Designing a minibinder against an ester cyclase

A tryptophan on a strand of the target, an ester cyclase from Bradyrhizobium rifense, offers its broad ring to a 73-residue minibinder. All structures and binding effects here are computed, not measured.

Target sequence: MSWLCEPAAKRPRRRLGQRFYARRMTEIYKRCRRHSDNLDPRRTGGVTEMSTNLELFKAIVERGFSRGDVTVADDVCAETLVEHQYLTKTDLPGLQILKGQIADARQSIEDLTLTIEASVETDDTVWARCRATGVDPRSDKTVAIDVMDVCRFADGKLVEHWGVPDRFALLHQAGALAPPRK

Starting binder: GGDEEEEEYEPGILEEIRALLDLLKKLKNPDKYKKAKAIILEVLYPKFGEDGEYPEYIKFYIEELLKKLKKKS

Computed backbone of the complex, before any changes:
């Protein structure tokens, strides 16, 4: 029996279009839009002109996601940022969306640490597999998920971002998602 | 087993994966293409077996997208 033949013999146990858990993640994004201010003063730790795009990417991961300094976006991102990682489209500038994502991720996962597990640079783009670890505040369970992050840089600044966090793993580990039937 | 049919899924993950594949398709250097593809597969591919944490219909859609990546290797 193959996965591709399963629908006929074992009807899908889930209906398409049900959005219980997806709506919860969308609400997290919306709350971050309303909390655009952050706690850290603006830092002056910009990278040198000789820094690689990987160094800029590390600054976002380390200062931003792992430390909560949303002003890293002002230091390493272009004035406009094209963001492809949305659960719901927003009318915010891309730069403010990144600030919101940092704040939102840290509200969603307590003691969030984001680390780079593997990366490759293709011309002006960094492709990275990252690991997000921390504690789900609702269940107090430890969570650890993979995140795909891709950043394009121009003139030493981030100009475009794609991301795919493993949202289903997060919900599953937190006990917020019904397990598939087996 | 019993039938359960109620679960909501975020359609954004499929859109996000498609955006990555669209970006990957623009890479003209074969070595860079292969390396970027490997990163994507390391994140996504191991999670789609029967022991994966994704719902079955999401696994199906992601497998179809990843098959397109394998054809270009």
């Amino acid at each position: 029996m193959s996965w591709l033949c399963e629908p006929a013999a074992k009807r899908p146990r889930r209906r398409l279009g049900q959005r219980f858990y997806a709506r919860r993640m969308t609400e997290i994004y919306k709350r971050c839009r309303r909390h655009s201010d952050n706690l850290d003063p603006r830092r002056t730790g910009g990278v040198t002109e000789m820094s690689t795009n990987l160094e800029l990417f590390k600054a976002i991961v380390e200062r931003g996601f792992s430390r909560g300094d949303v002003t890293v976006a002002d230091d390493v991102c272009a004035e406009t940022l094209v963001e492809h990682q949305y659960l719901t489209k927003t009318d915010l500038p891309g730069l403010q969306i990144l600030k919101g994502q940092i704040a939102d991720a840290r509200q969603s996962i307590e003691d969030l640490t984001l680390t780079i597990e593997a990366s490759v640079e293709t011309d002006d783009t960094v492709w990275a597999r990252c690991r997000a670890t921390g504690v789900d505040p609702r269940s107090d369970k430890t969570v650890a998920i993979d995140v795909m992050d891709v950043c394009r840089f121009a003139d030493g600044k981030l100009v475009e971002h794609w991301g795919v966090p493993d949202r289903f793993a997060l919900l599953h580990q937190a006990g917020a998602l019904a397990p598939p039937r087996k | 087993g019993g039938d359960e049919e109620e679960e909501e899924y975020e359609p954004g993950i499929l859109e996000e994966i498609r955006a990555l594949l669209d970006l990957l398709k623009k890479l003209k250097n074969p070595d860079k293409y292969k390396k970027a593809k490997a990163i994507i597969l390391e994140v996504l591919y191991p999670k789609f077996g029967e022991d994966g944490e994704y719902p079955e219909y999401i696994k199906f859609y992601i497998e179809e997208l990843l098959k397109k990546l394998k054809k270009k290797s």

That tryptophan is target W127. Substitutions are always in the binder, and each variant is built on and compared with the incumbent, the best design so far.

1. Q: Binder L24, in helix 1, packs against target W127. What does L24A do? A: It is predicted to diminish binding. The pose shifts and alanine only grazes the ring, probably because a methyl group lacks leucine's reach.

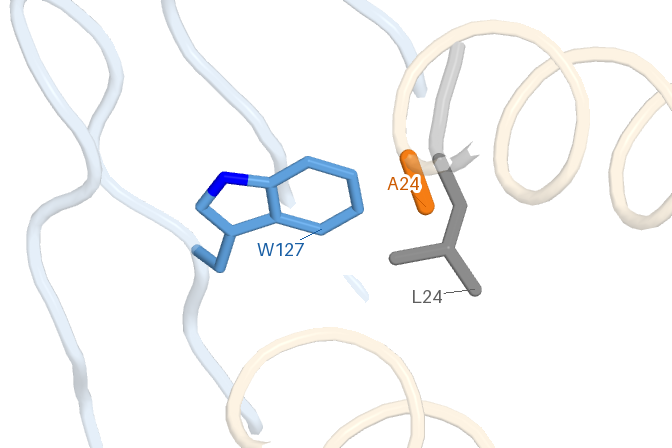
L24A beside target W127, with the old side chain gray, the new one orange and target residues blue. Here and below, any dashes link polar atoms that lie close in one sampled model; only those that persist from model to model count as bonds in the text.

2. Q: In the binder's loops, D3 brushes target R181, while Y54 hydrogen-bonds to target D166 and packs against D166 and F168. What follows from D3H with Y54E? A: Predicted binding is about unchanged. The binder sits differently, with H3 making no lasting contact and E54 grazing target T26. The contacts do not explain why losing the tyrosine costs so little.

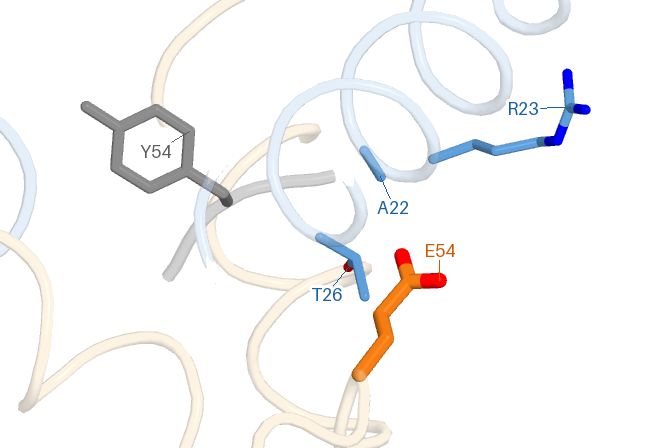
Y54E near target A22, R23 and T26.

3. Q: Binder L24 rests on target W127, and loop residue E50 has no regular partner. How does L24F with E50L fare? A: The pair is predicted to diminish binding sharply, and no reliable pose emerges. Phenylalanine may be too bulky beside the tryptophan, but its effect cannot be separated from that of E50L.

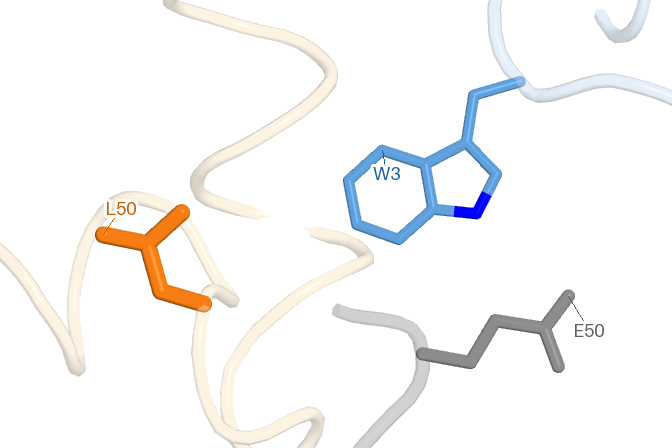
E50L near target W3.

4. Q: Binder G2, in the opening loop, makes no lasting target contact. Does G2Q matter? A: The prediction is essentially level. The pose shifts, but glutamine finds no partner either, suggesting that this position lies outside the interface.

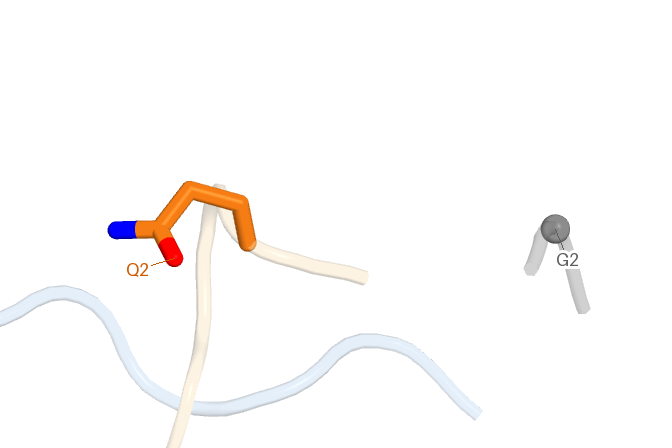
G2Q, with no target residue close enough to draw.

5. Q: Binder L27, in the loop after helix 1, packs against target T122 and W127. What about L27I? A: It is predicted to boost binding and becomes the incumbent. Isoleucine keeps both partners. In the shifted pose, binder K32 gains target V120 and E121, while binder I39 trades target A118 for R129 and binder Y54 loses its hydrogen bond to target D166. Branching nearer the backbone may seat the neighboring helix better.

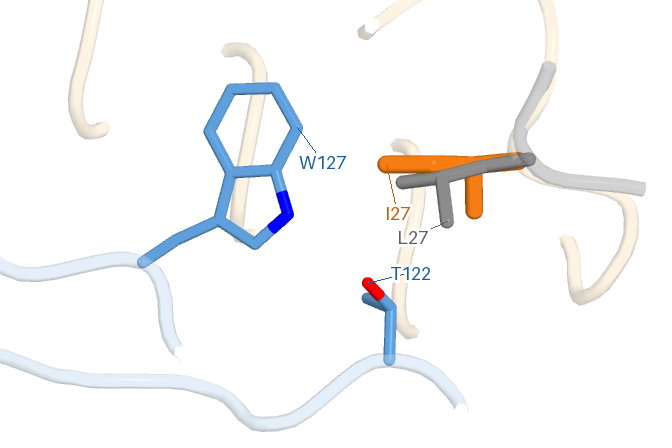
L27I beside target T122 and W127.

6. Q: With I27 in place, what does L24A do to the helix 1 leucine lying on target W127? A: Again it is predicted to diminish binding. Alanine does reach the ring, but the pose shifts and binder E16, A19 and K32 lose packing on target V164, H84 and E121, respectively. Leucine's bulk probably helps position the whole helix.

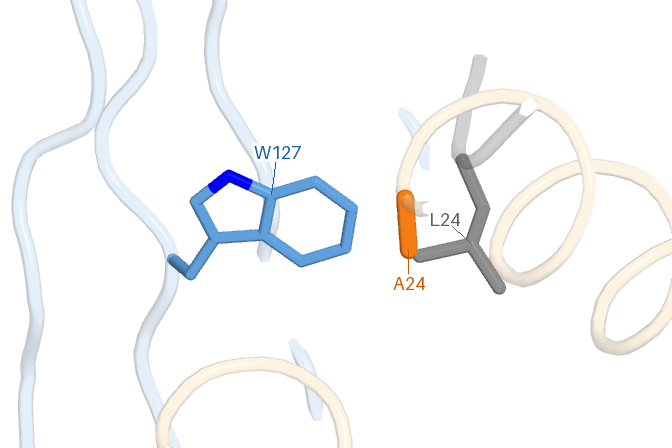
L24A beside target W127.

7. Q: Binder loop residue Y9 now only brushes target P12. What is the effect of Y9L? A: Binding is predicted to hold steady. Leucine packs against target F168, and the shifted pose adds contacts elsewhere, including binder Y54 with target A169 and H172. More contacts evidently need not mean a better design.

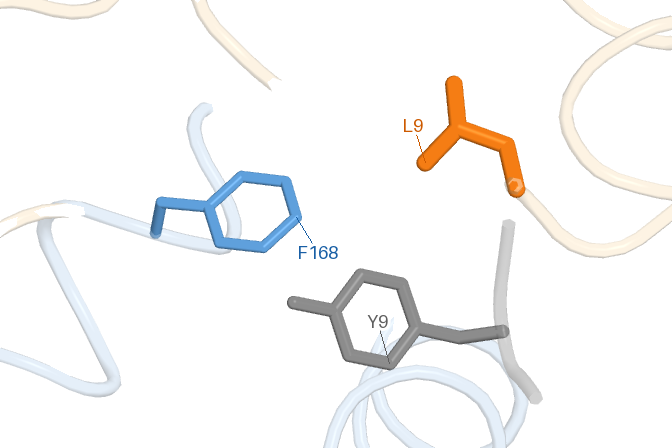
Y9L beside target F168.

8. Q: Binder E16, in helix 1, packs against target Q85 and V164, hydrogen-bonds to the Y86 backbone and forms a salt bridge with R167. In helix 2, binder E42 pairs with target R129 and binder L44 grazes target V164, while binder loop residue E5 is free. What do E5A, E16P, E42Y and L44R do together? A: Predicted binding diminishes greatly, leaving no trustworthy pose. Proline tends to break helices, and two acids that paired with arginines are gone. Either could contribute, though no substitution is isolated.

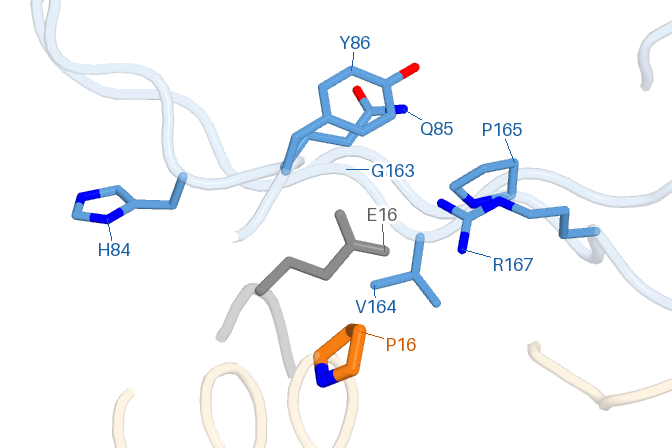
E16P among target H84, Q85, Y86, V164 and R167.

9. Q: Binder G12, in helix 1, grazes target Y86, and binder V43, in helix 2, packs against target R129 and M148. What comes of G12I with V43T? A: Together they are predicted to boost binding, and both pass into the new incumbent. I12 packs against target Y86, T43 keeps valine's partners, and binder I13 and L44 gain target V164 as binder E16 loses it. Isoleucine may fill a gap, and threonine may suit a partly polar patch, but the credit cannot be divided.

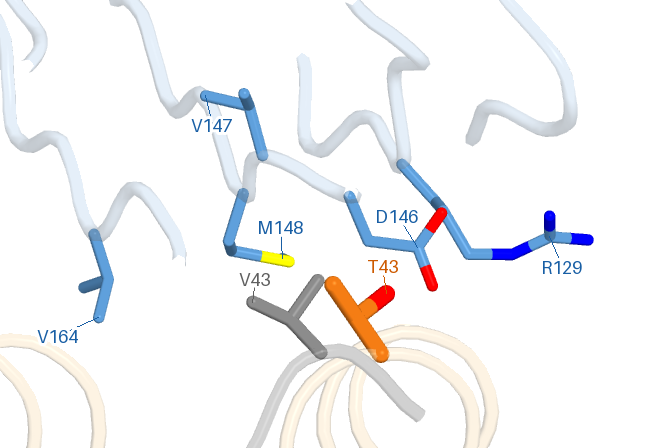
V43T among target R129, D146 and M148.

10. Q: Binder Y9 now lies against target K10 and R11. In helix 1, binder A19 grazes target W162 and binder L23 packs against target W127 and W162; in helix 2, binder K35 touches target V120. How do Y9R, A19V, L23Y and K35S fare? A: The modelled result is a tie. R9 loses steady contact, V19 meets target H84, and S35 keeps target V120. Y23 retains both tryptophans, adds target V150 and hydrogen-bonds to target T125. Gains and losses may cancel.

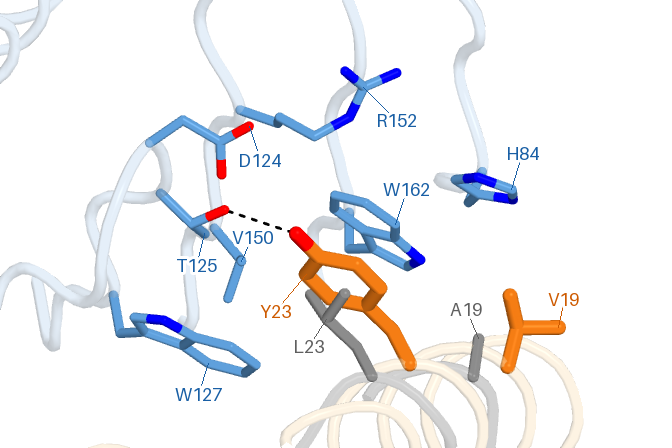
L23Y and A19V near target H84, T125, W127, V150 and W162.

11. Q: Binder loop residues E5 and P11 have no steady partners. What happens with E5K and P11V? A: Predicted binding hardly moves. K5 forms a salt bridge with target E6, while V11 stays free. An exposed charge pair may be worth little because water competes for both partners.

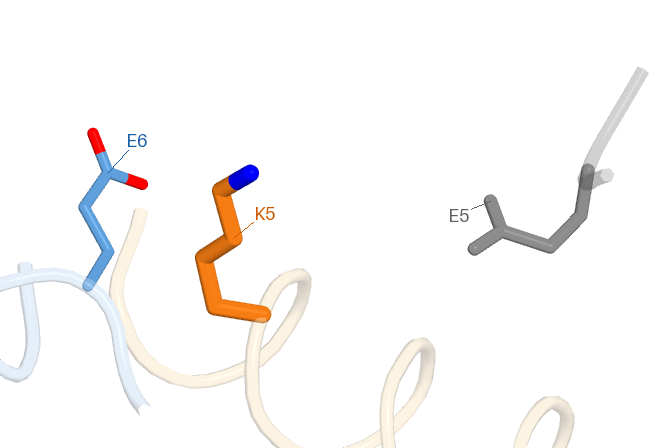
E5K beside target E6.

12. Q: Binder D51 sits in a loop without a regular target contact. What does D51N change? A: The variant is predicted to bind about as well as the incumbent. Asparagine is also unengaged, although binder K32 regains target E121 as the pose shifts. The charge here seems unimportant.

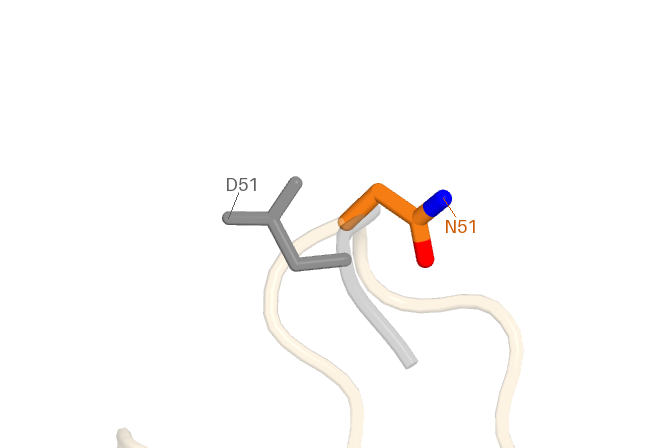
D51N, with no target residue close enough to draw.

13. Q: Binder Y9 touches target K10 and R11, and binder I13, in helix 1, touches target V164. Binder E16 engages target Q85 and R167, and binder I27 rests on target T122 and W127. What about Y9W, I13L, E16H and I27E? A: A steep drop in binding is predicted. W9 and L13 settle on target F168, H16 meets target D166 without the old salt bridge, and E27 keeps only target W127. Binder I12 leaves target Y86, and binder L20 leaves target V150 and W162. Helix 1 appears displaced, perhaps through losing the acid at 16 or gaining one at 27.

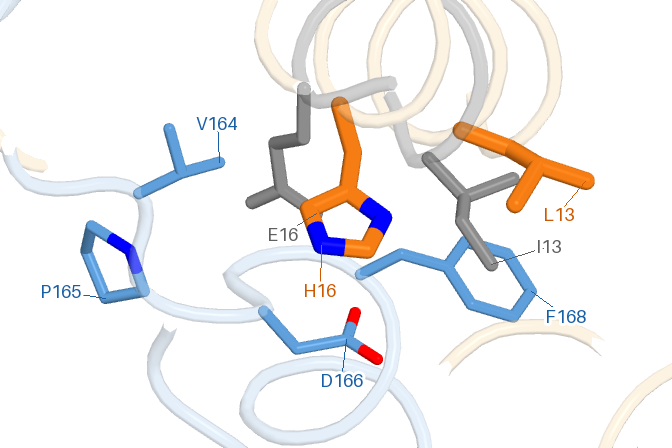
E16H and I13L near target V164, P165, D166 and F168.

14. Q: In helix 1, binder I13 packs against target V164, and binder L20 against target W127, M148, V150 and W162. What do I13E and L20I do? A: They are predicted to diminish binding. E13 keeps target V164, but I20 misses target W127, as does binder I40, and binder E16 loses its salt bridge to target R167. Isoleucine's shape may fit this hydrophobic patch less well, though the substitutions are not tested singly.

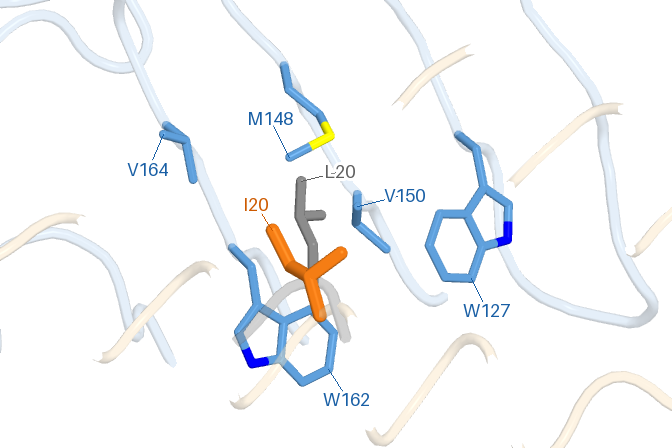
L20I among target W127, M148, V150, W162 and V164.

15. Q: Binder loop residue E53 brushes target H172 and L177. What is the result of E53N? A: No real change in binding is predicted. Asparagine packs against target H172 and hydrogen-bonds to it, but such a peripheral bond may merely replace one with water.

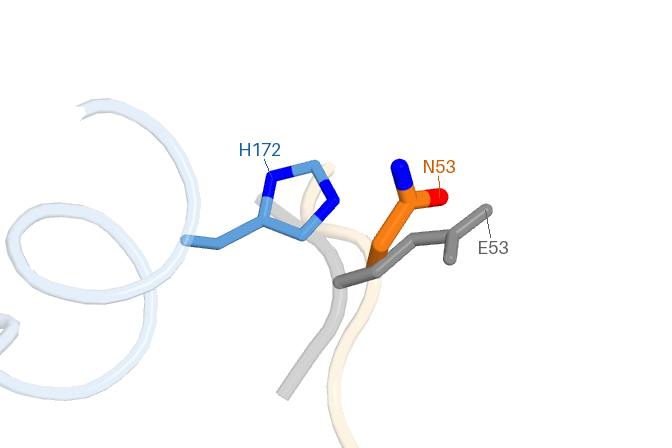
E53N beside target H172.

16. Q: Binder I13 packs against target V164, and binder K32, in helix 2, touches target T122 and hydrogen-bonds to the E121 backbone. Binder E53 brushes target H172 and L177, while binder K71, in helix 3, is free. What follows from I13E, K32L, E53N and K71E? A: The set is predicted to boost binding, and all four are kept. E13 retains target V164, hydrogen-bonds to target Y21 and pairs with target R167. L32 packs against target T122, N53 and E71 have no steady partners, and binder K47 gains a salt bridge with target D166. The polar contacts of E13 may help, but I13E also appears in variant 14, so its value may depend on its neighbors.

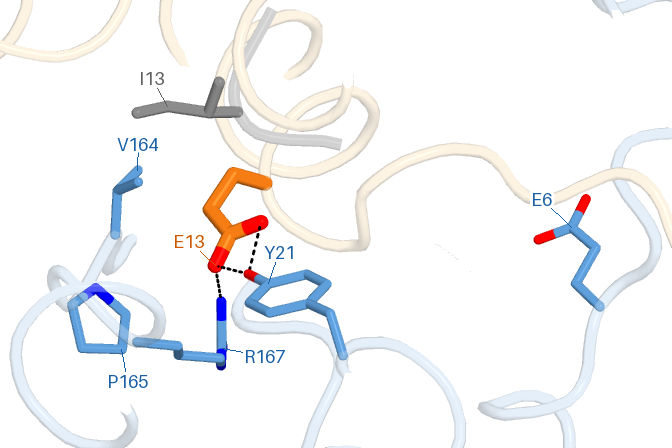
I13E among target E6, Y21, V164, P165 and R167.

Variant 16 is the best overall. It carries G12I, I13E, L27I, K32L, V43T, E53N and K71E, and is predicted to bind far better than the start, with a confidently modelled interface.

Final binder: GGDEEEEEYEPIELEEIRALLDLLKKIKNPDLYKKAKAIILETLYPKFGEDGNYPEYIKFYIEELLKKLKEKS

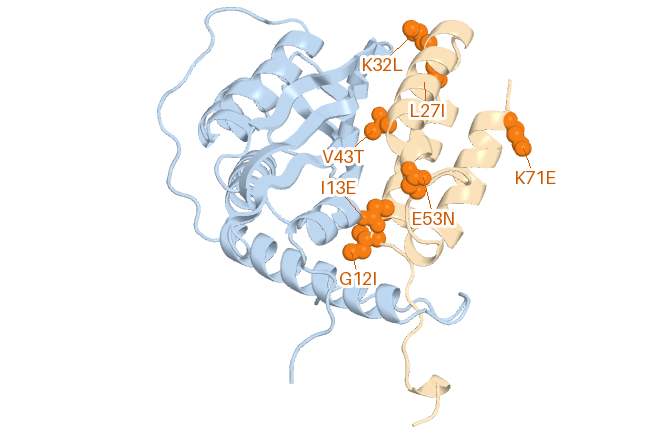
The final complex, with the target pale blue, the binder pale orange and side chains that differ from the start as orange spheres.

What does this target want? The predictions favor a hydrophobic face over target W127, M148, V150 and W162, built from binder L20, L23, L24, I27, A36, I39 and I40. The clearest single preferences are leucine over alanine at 24 and isoleucine over leucine at 27. Binder I12 against target Y86, L32 against target T122 and T43 against target R129 and M148 extend this face, though each arrives with other substitutions.

Around it, the favored design matches charges: binder E13 and E16 pair with target R167, and binder K47 with target D146 and D166. Binder Y54, P55 and I58 cover target F168, although the tyrosine appears replaceable.

The predictions argue against shrinking binder L24 and, less directly, against phenylalanine there, isoleucine at 20, an acid at 27, or proline or histidine at 16. Added contacts from binder loop positions 5, 9 and 53 bring no clear predicted benefit.